The starting design was a 70-residue minibinder, modelled with its fourth strand lying against a bacterial protein containing a dihydrofolate reductase (DHFR) domain.

Target sequence: MTKCFIIAAMTADGYIAKEVKHAAFWTSKEDKKRFVELTKQAGVVIMGLNTFHTLPRPLKERINIVYSPDKIEGIETTAKEPKELLDELDGRGIKEVAICGGSQIYTMFMKAGVVDRLYLTIEPLIFGNGLRLFREDMHYHLELKSVVQAEHGALLLEYKVDYSGSMKLN

Starting binder sequence: MEGYEIEIWQEDDWIIYLVTIIYNGREYIYQIEESIEHNELVFAYFKNVTELTPEAIEVHRLAVELIDEL

Predicted starting complex, target first:
């Protein structure tokens, strides 16, 4: 079965952006390096249309899958529910995919109960208000797998999602 | 487009392109970041604009084109 992980950066007070189309100019070099390394390791990236439009180009040497109501020239687009998409990708022999945002896409995949790991960067700044990593009510437990303290105060976290205690599994 | 300027420097493993564009009388400051290790433009964002208006989206496209011509 194709595994998927979320990769995201947020402020110390839990915001991934000041507003819906706010580009991620504020993330650390260590976060950006981890993003490239983990997404290349996965080989497939999944993102929303707004996130796709923030990129200077489609991510090189990775299959880019974009949630979009319209076709985009040269880009694989989808409207499938997360489980359906992952089943299709499994049939294509894909082992792992990176969920690259934004908040709506993070929420959709997390609520589907298909996320195996969460790679979070906590940046040493506060927005006070903005967009959260997730937009809907949910309750999941996480197991901490690793922590790296970056040189300028960011924390690079790796969590495994623990579904044994989820109230939505019944 | 009324004019532009590109500044280029390196920070660790990244080439930074700072593209300043004057468009419809407004100054846009747009940063593009290229991974040296992966030879890839990966991140880009405005330094002085927080909303992606249709004009800002056009300036984003122009900035990438300017880098492609280097």
């Amino acid at each position: 079965m194709t595994k998927c992980f979320i990769i995201a950066a947020m402020t110390a007070d839990g915001y991934i952006a000041k507003e819906v189309k706010h580009a991620a100019f504020w993330t650390s070099k260590e976060d950006k390096k981890r993003f490239v390394e983990l997404t290349k390791q996965a080989g497939v990236v999944i993102m929303g249309l707004n996130t796709f439009h923030t990129l200077p180009r489609p991510l090189k040497e990775r299959i880019n899958i974009v949630y979009s109501p319209d076709k985009i020239e040269g880009i694989e687009t989808t409207a499938k529910e997360p489980k359906e998409l992952l089943d299709e990708l499994d049939g294509r022999g894909i082992k792992e995919v990176a969920i690259c945002g934004g908040s709506q896409i993070y929420t959709m995949f997390m609520k589907a109960g298909v996320v195996d790991r969460l790679y979070l960067t906590i940046e040493p700044l506060i927005f006070g208000n903005g967009l959260r990593l997730f937009r809907e009510d949910m309750h999941y437990h996480l197991e901490l797998k690793s922590v790296v303290q970056a040189e300028h105060g960011a924390l690079l976290l790796e969590y495994k999602v623990d579904y044994s205690g989820s109230m939505k599994l019944n | 487009m009324e004019g532009y300027e590109i500044e280029i420097w390196q920070e660790d493993d990244w080439i930074i392109y700072l593209v300043t564009i004057i468009y419809n009388g407004r100054e846009y400051i747009y940063q593009i970041e290229e991974s040296i290790e992966h030879n890839e433009l990966v991140f880009a964002y405005f330094k002085n604009v927080t909303e992606l208006t249709p004009e800002a989206i056009e300036v984003h496209r122009l900035a990438v084109e300017l880098i492609d011509e280097l």

Along that strand, binder N39 and E40 hydrogen-bonded to target K60, L41 and A44 met target P56, V42 and F43 rested against the target helix bearing K32, F35 and V36, and Y45 reached target F25. The binder's helix also lay against target P56. Around the edges, acidic binder residues paired with target K29, K32, R57 and R62.

All structures here were computed, and every change in binding reflects a prediction for the modelled interface, not a measurement. Each variant was built on and compared with the template, the best design up to that point. Mutations always refer to the binder.

E40Y/L41F/F43W greatly reduced predicted binding. In the template's fourth strand, E40 formed a salt bridge with target R62, L41 touched target P56 and R57, and F43 lay against target K32 and F35. The variant could not be placed reliably on the target. Lost charge and added bulk were both plausible causes, but their effects could not be separated.

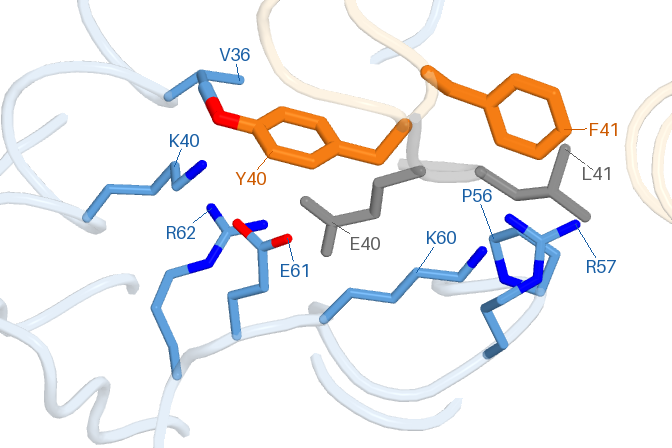
E40Y and L41F near target P56, R57, K60 and R62, with old side chains in gray, new ones in orange and target residues in blue. The close-ups each come from a single predicted structure, whose polar contacts are dashed; the text counts only contacts that most of the models share.

H38Y left predicted binding essentially unchanged. The histidine, in the loop before the fourth strand, leaned on target V36 and K40, and tyrosine did the same. Either ring could apparently cover the valine and the hydrocarbon part of the lysine. The template kept H38.

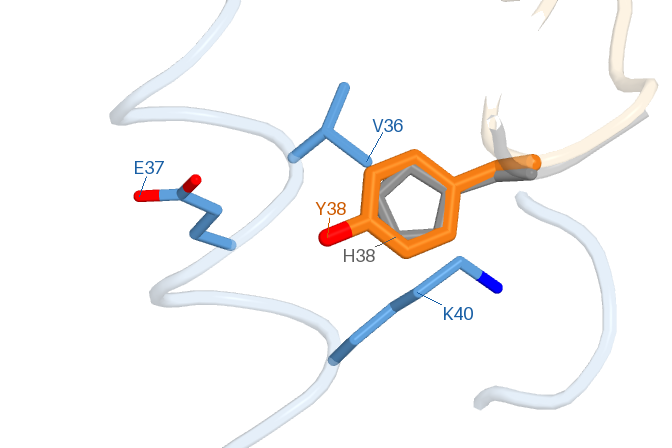
H38Y beside target V36, E37 and K40.

F43I underperformed badly in silico. The phenylalanine had rested against target K32 and F35, and without it the complex had no dependable model. Isoleucine is also hydrophobic, so the result suggested that this site needed something more specific, probably the reach and flat face of an aromatic ring.

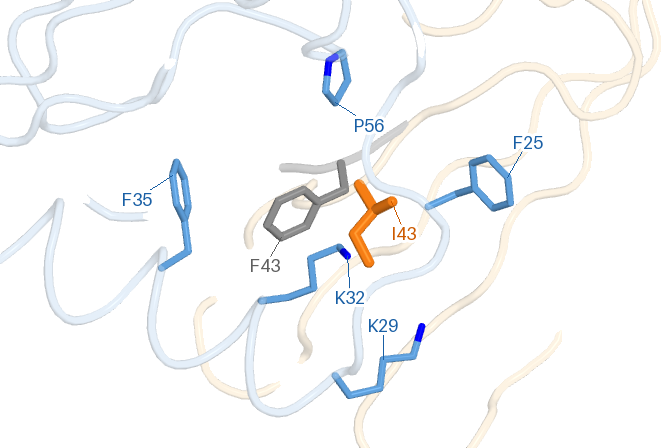
F43I with target F25, K32 and F35.

N48D improved predicted binding by a wide margin and became the template. Neither asparagine nor aspartate at this loop position touched the target consistently, so the contact changes lay elsewhere. Binder I32 now met target P56, F46 met target T54, and Y45 hydrogen-bonded to target K32. Binder L41 lost touch with target R57, and a close approach of like charges, binder E37 and target E37, disappeared. The aspartate may have shifted the loop or suited the target's many basic residues, but any such benefit was indirect.

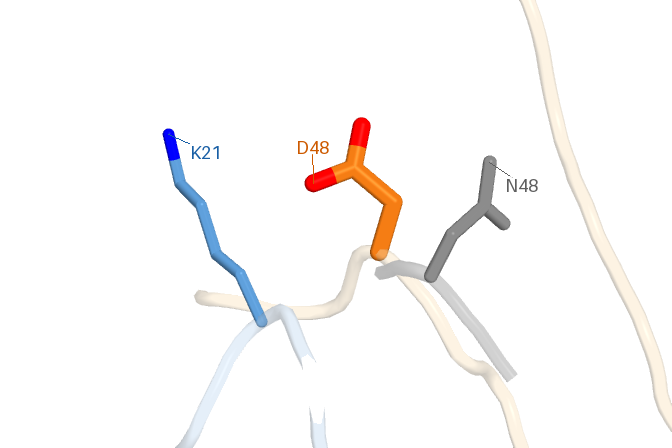
N48D and target K21.

With D12T/L41F/I57F, predicted binding fell sharply. Loop residue D12 had formed a salt bridge with target K29, which threonine only grazed. Position 41 traded target P56 for R57, and helix position 57 lost its contact with target H53. Binder F46 also left target T54, and H60 lost a hydrogen bond to the backbone of target H53. The larger side chains may have displaced the binder from this patch, though the lost charge could also have mattered.

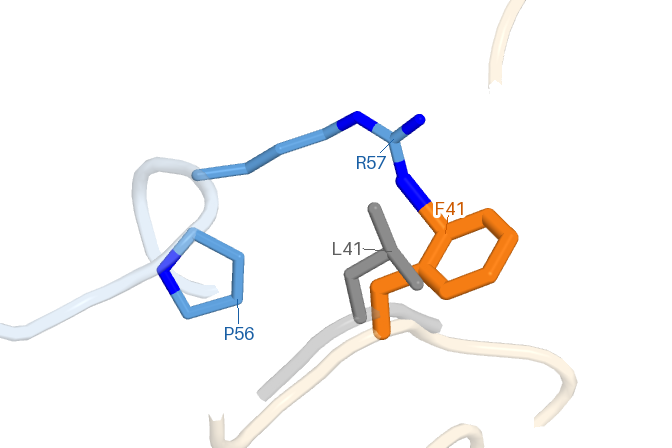
L41F beside target P56 and R57.

K47Y performed about as well as the template in silico. The loop lysine had only brushed target K21, H22 and A24, whereas tyrosine settled against target H22. This firmer contact at the rim brought no evident advantage, and the mutation was not retained.

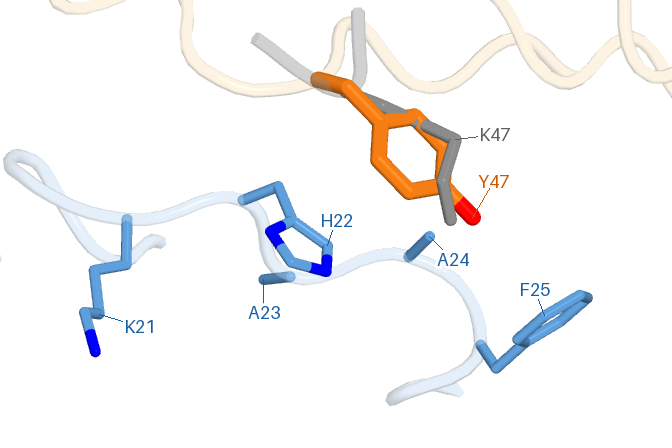
K47Y along the target loop from K21 to F25.

For E33L/L41I/D48Y, predicted binding was much reduced. E33, in the third strand, had touched target F25 and formed a salt bridge with target K32; leucine still met K32 but could not pair with its charge. Isoleucine at 41 kept the contact with target P56, and tyrosine at 48 found no regular partner. Binder W14 gained a contact with target K29 and E40 a salt bridge with target K40, but I32 left target P56, V64 left target R57, and the two E37 side chains drew close again. This partly reversed the changes seen with N48D, so losing the aspartate probably contributed.

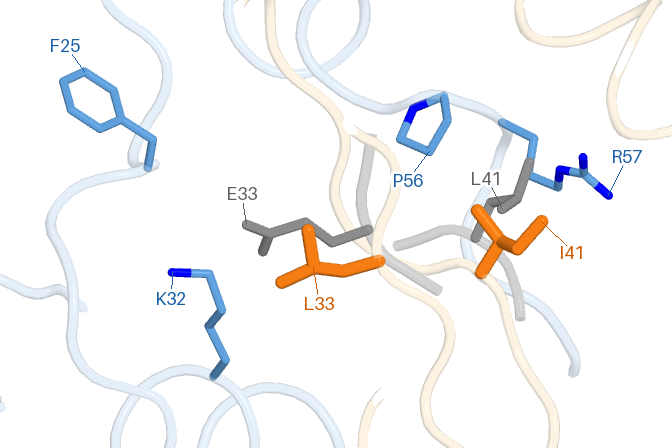
L41I and E33L with target F25, K32, P56 and R57.

E33L/F46V/R61H fell far short of the template in silico. Leucine again removed the salt bridge to target K32, and binder Y45 lost its hydrogen bond to the same lysine. Valine at 46 no longer reached target T54, while helix position 61 had no lasting contact before or after. Both E33L variants thus pointed to the value of polar partners for target K32, although neither tested that mutation alone.

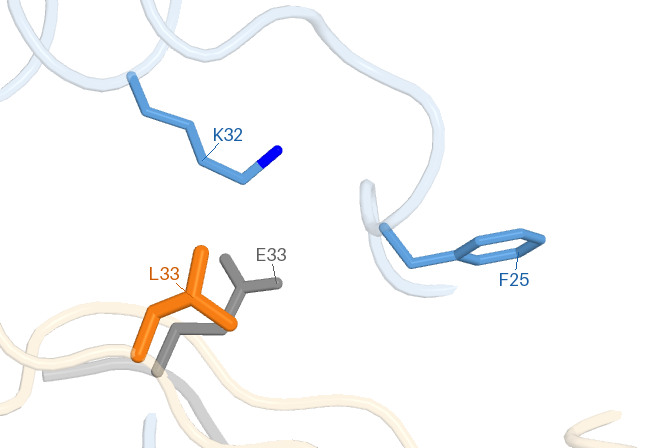
E33L beside target F25 and K32.

N39D made no appreciable difference to predicted binding. This residue, at the start of the fourth strand, hydrogen-bonded to target K60 through its backbone, and aspartate preserved the bond. A main-chain interaction can survive a change of side chain, which probably explained the tolerance. The template kept N39.

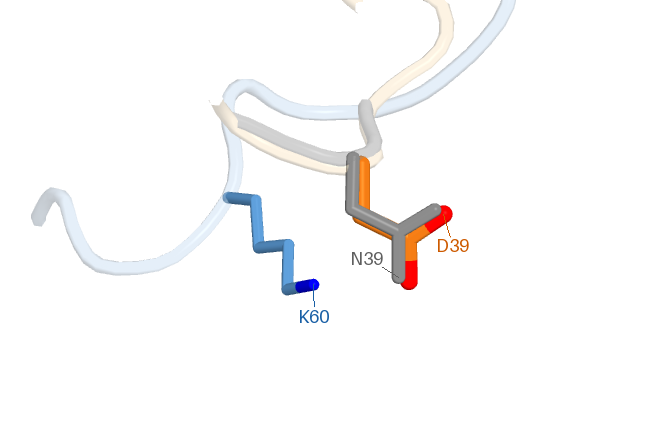
N39D beside target K60.

After T50E, predicted binding was about the same. The loop threonine had skimmed target E19, and glutamate instead skimmed target K21 and H22. Bringing an acid near a lysine did not produce a salt bridge here, and the template stayed as it was.

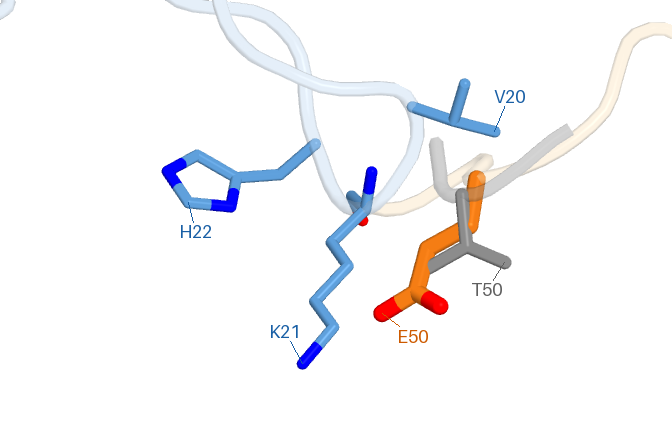
T50E near target V20, K21 and H22.

I16V/K47Y/T50E outperformed the template in silico and replaced it, with D48 retained. Position 16, in the second strand, had no persistent target contact with either side chain. Y47 lightly touched target A24 and F25, and E50 lightly touched target E19 and K21. These glancing contacts did not explain the gain. Since K47Y and T50E had each been neutral, the benefit could have come from I16V or from the mutations acting together.

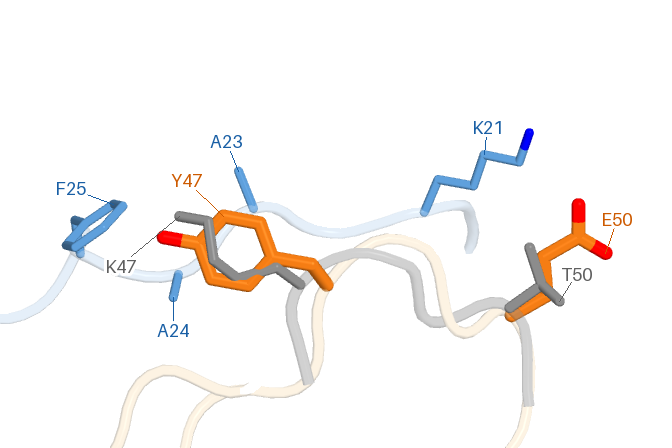
K47Y and T50E near target K21, A24 and F25.

E40R caused a large drop in predicted binding. The glutamate had lain against target K60, hydrogen-bonded to its backbone and formed a salt bridge with target R62. With arginine, the binder's position became uncertain. The likely reason was that a positive side chain now faced two basic residues, replacing attraction with repulsion.

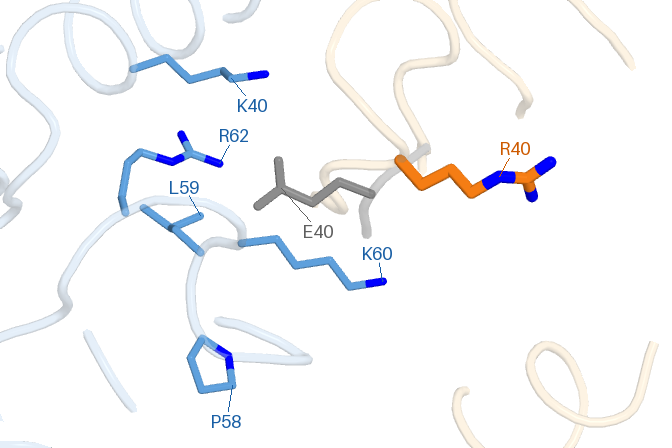
E40R among target K40, K60 and R62.

Q31M/H38E/F43W performed far worse than the template in silico. Q31, in the third strand, had touched target F25, H38 had covered target V36 and K40, and F43 had met target K32 and F35. No convincing complex emerged, so the new contacts could not be assessed. This was the second such result involving F43W, hinting that tryptophan was too large, but other mutations accompanied it both times.

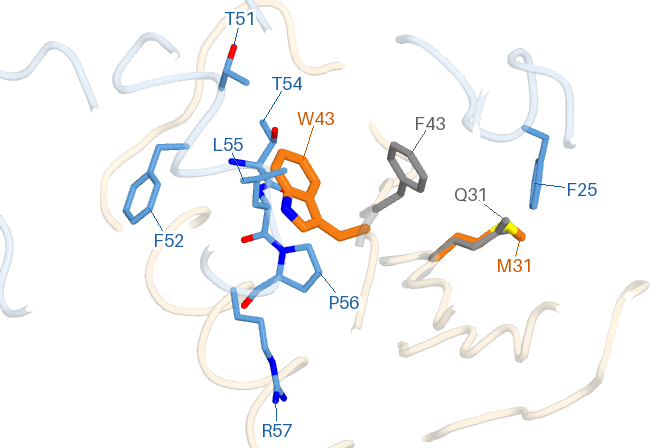
F43W and Q31M near target F25, T54 and P56, with the variant laid onto the template's pose.

With V42S/F46M/Y47S, predicted binding dropped steeply. V42 had supplied a nonpolar contact with target F35 and V36, F46 had lain against target T54, and Y47 had only grazed target A24 and F25. The variant had no well-defined placement. Serine would be a poor match for the hydrophobic surface opposite position 42, although losing the two aromatic rings could also have been responsible.

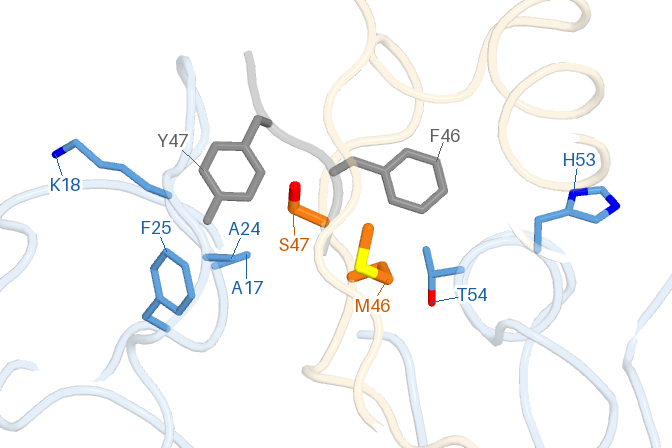
Y47S and F46M near target A24, F25, H53 and T54, with the variant laid onto the template's pose.

L41D greatly reduced predicted binding. Aspartate stayed in contact with target P56, as leucine had, and even added a salt bridge with target R57. However, neighboring binder E40 lost its hydrogen bond to the backbone of target K60. A carboxylate is costly to shield from water against a proline ring, and the new ion pair apparently could not make up for the lost nonpolar contact and hydrogen bond.

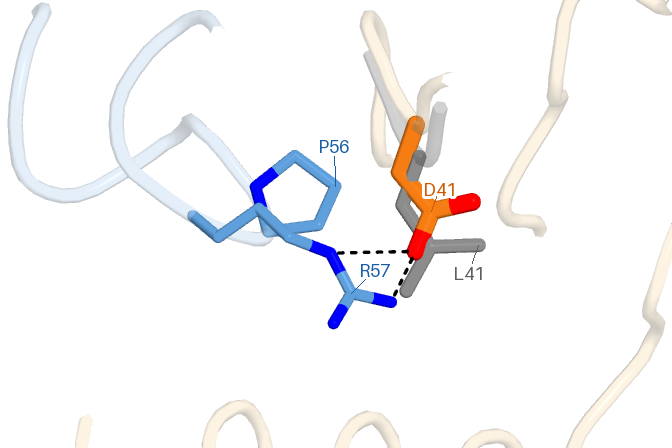
L41D beside target P56 and R57.

I32S/H38P/L52I underperformed by a wide margin in silico. I32, in the third strand, had touched target P56, H38 had touched target V36 and K40, and loop residue L52 had touched target N50. The modelling did not settle on a trustworthy complex. Serine removed nonpolar surface and proline restricted the backbone just before the fourth strand, either of which might have disturbed the fit.

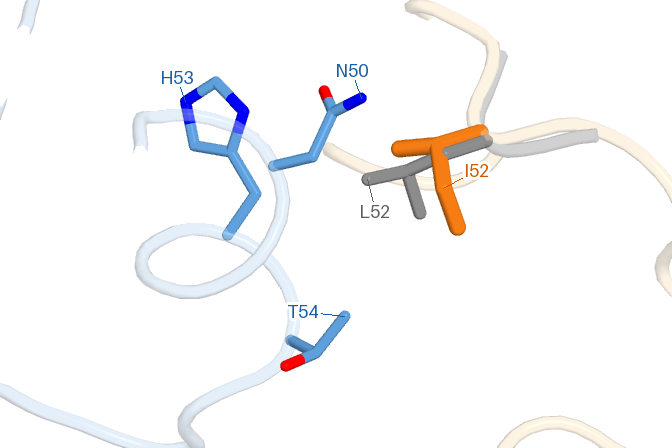
L52I near target N50, H53 and T54, with the variant laid onto the template's pose.

For I32Y/F43Y/D68L, predicted binding was reduced. The tyrosines kept the old contacts, Y32 with target P56 and Y43 with target K32 and F35. Leucine at helix position 68 touched target R57 but gave up the salt bridge to it. Binder Y47 and H60 gained hydrogen bonds to the backbone of target A24 and L55, respectively, while H60 lost its packing against L55 and binder L52 left target N50. The preserved contacts at 43 were consistent with a preference for a six-membered ring, but the decline could not be assigned to any one mutation.

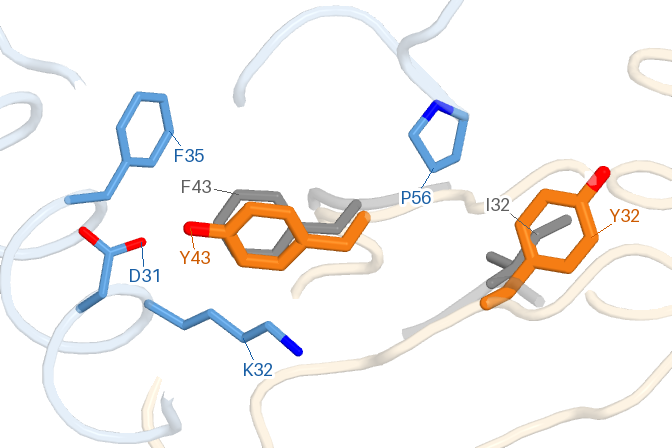
F43Y and I32Y with target K32, F35 and P56.

A44Y/Y45F/D68T lowered predicted binding severely. A44 had sat against target P56, Y45 had lain along target K32 and hydrogen-bonded to target T27, and D68 had paired with target R57. The resulting complex was too uncertain to interpret. Tyrosine may not have fitted where alanine did, but the variant also removed the hydroxyl at 45 and the charge at 68.

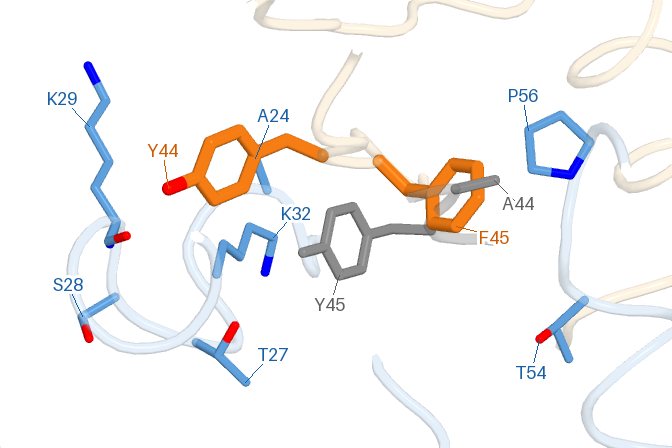
Y45F and A44Y near target T27, K32 and P56.

The best design overall was therefore I16V/K47Y/N48D/T50E, which far outperformed the starting design in silico and had a confidently predicted interface.

Final binder sequence: MEGYEIEIWQEDDWIVYLVTIIYNGREYIYQIEESIEHNELVFAYFYDVEELTPEAIEVHRLAVELIDEL

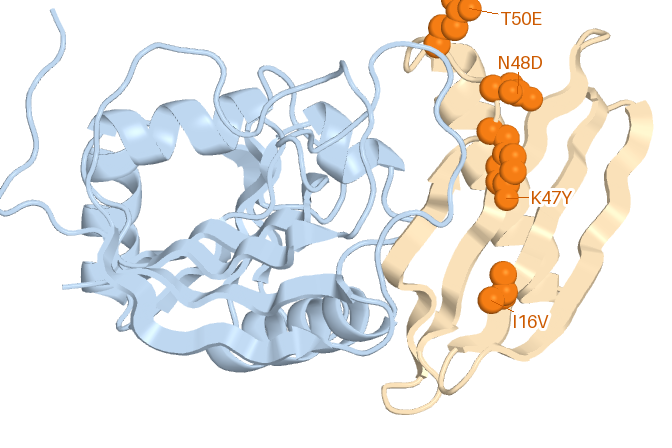
The whole final complex, with the target in pale blue, the binder in pale orange and side chains that differ from the start as orange spheres.

For this target, the predictions favored an interface carried by the binder's fourth strand, with its original side chains intact. The clearest preferences, each tested by a single mutation, were for glutamate at 40 facing target K60 and R62, nonpolar leucine at 41 against target P56, and phenylalanine at 43 against target K32 and F35. Combined mutations gave weaker support for a hydrophobic residue at 42, a small one at 44, tyrosine at 45 and phenylalanine at 46, and for acids at 33 and 68 opposite target K32 and R57. In the final model, binder I32, I57, H60 and V64 also covered the target segment from H53 to R57.

Outside this core, the predictions favored aspartate at 48 and the combination of V16, Y47 and E50, although none made a firm target contact. Tyrosine at 38 and aspartate at 39 were tolerated. The changes to avoid were a positive charge at 40, an acid at 41 even when it formed a salt bridge, loss of the ring at 43 and, less certainly, extra bulk at 41 or 44 or tryptophan at 43.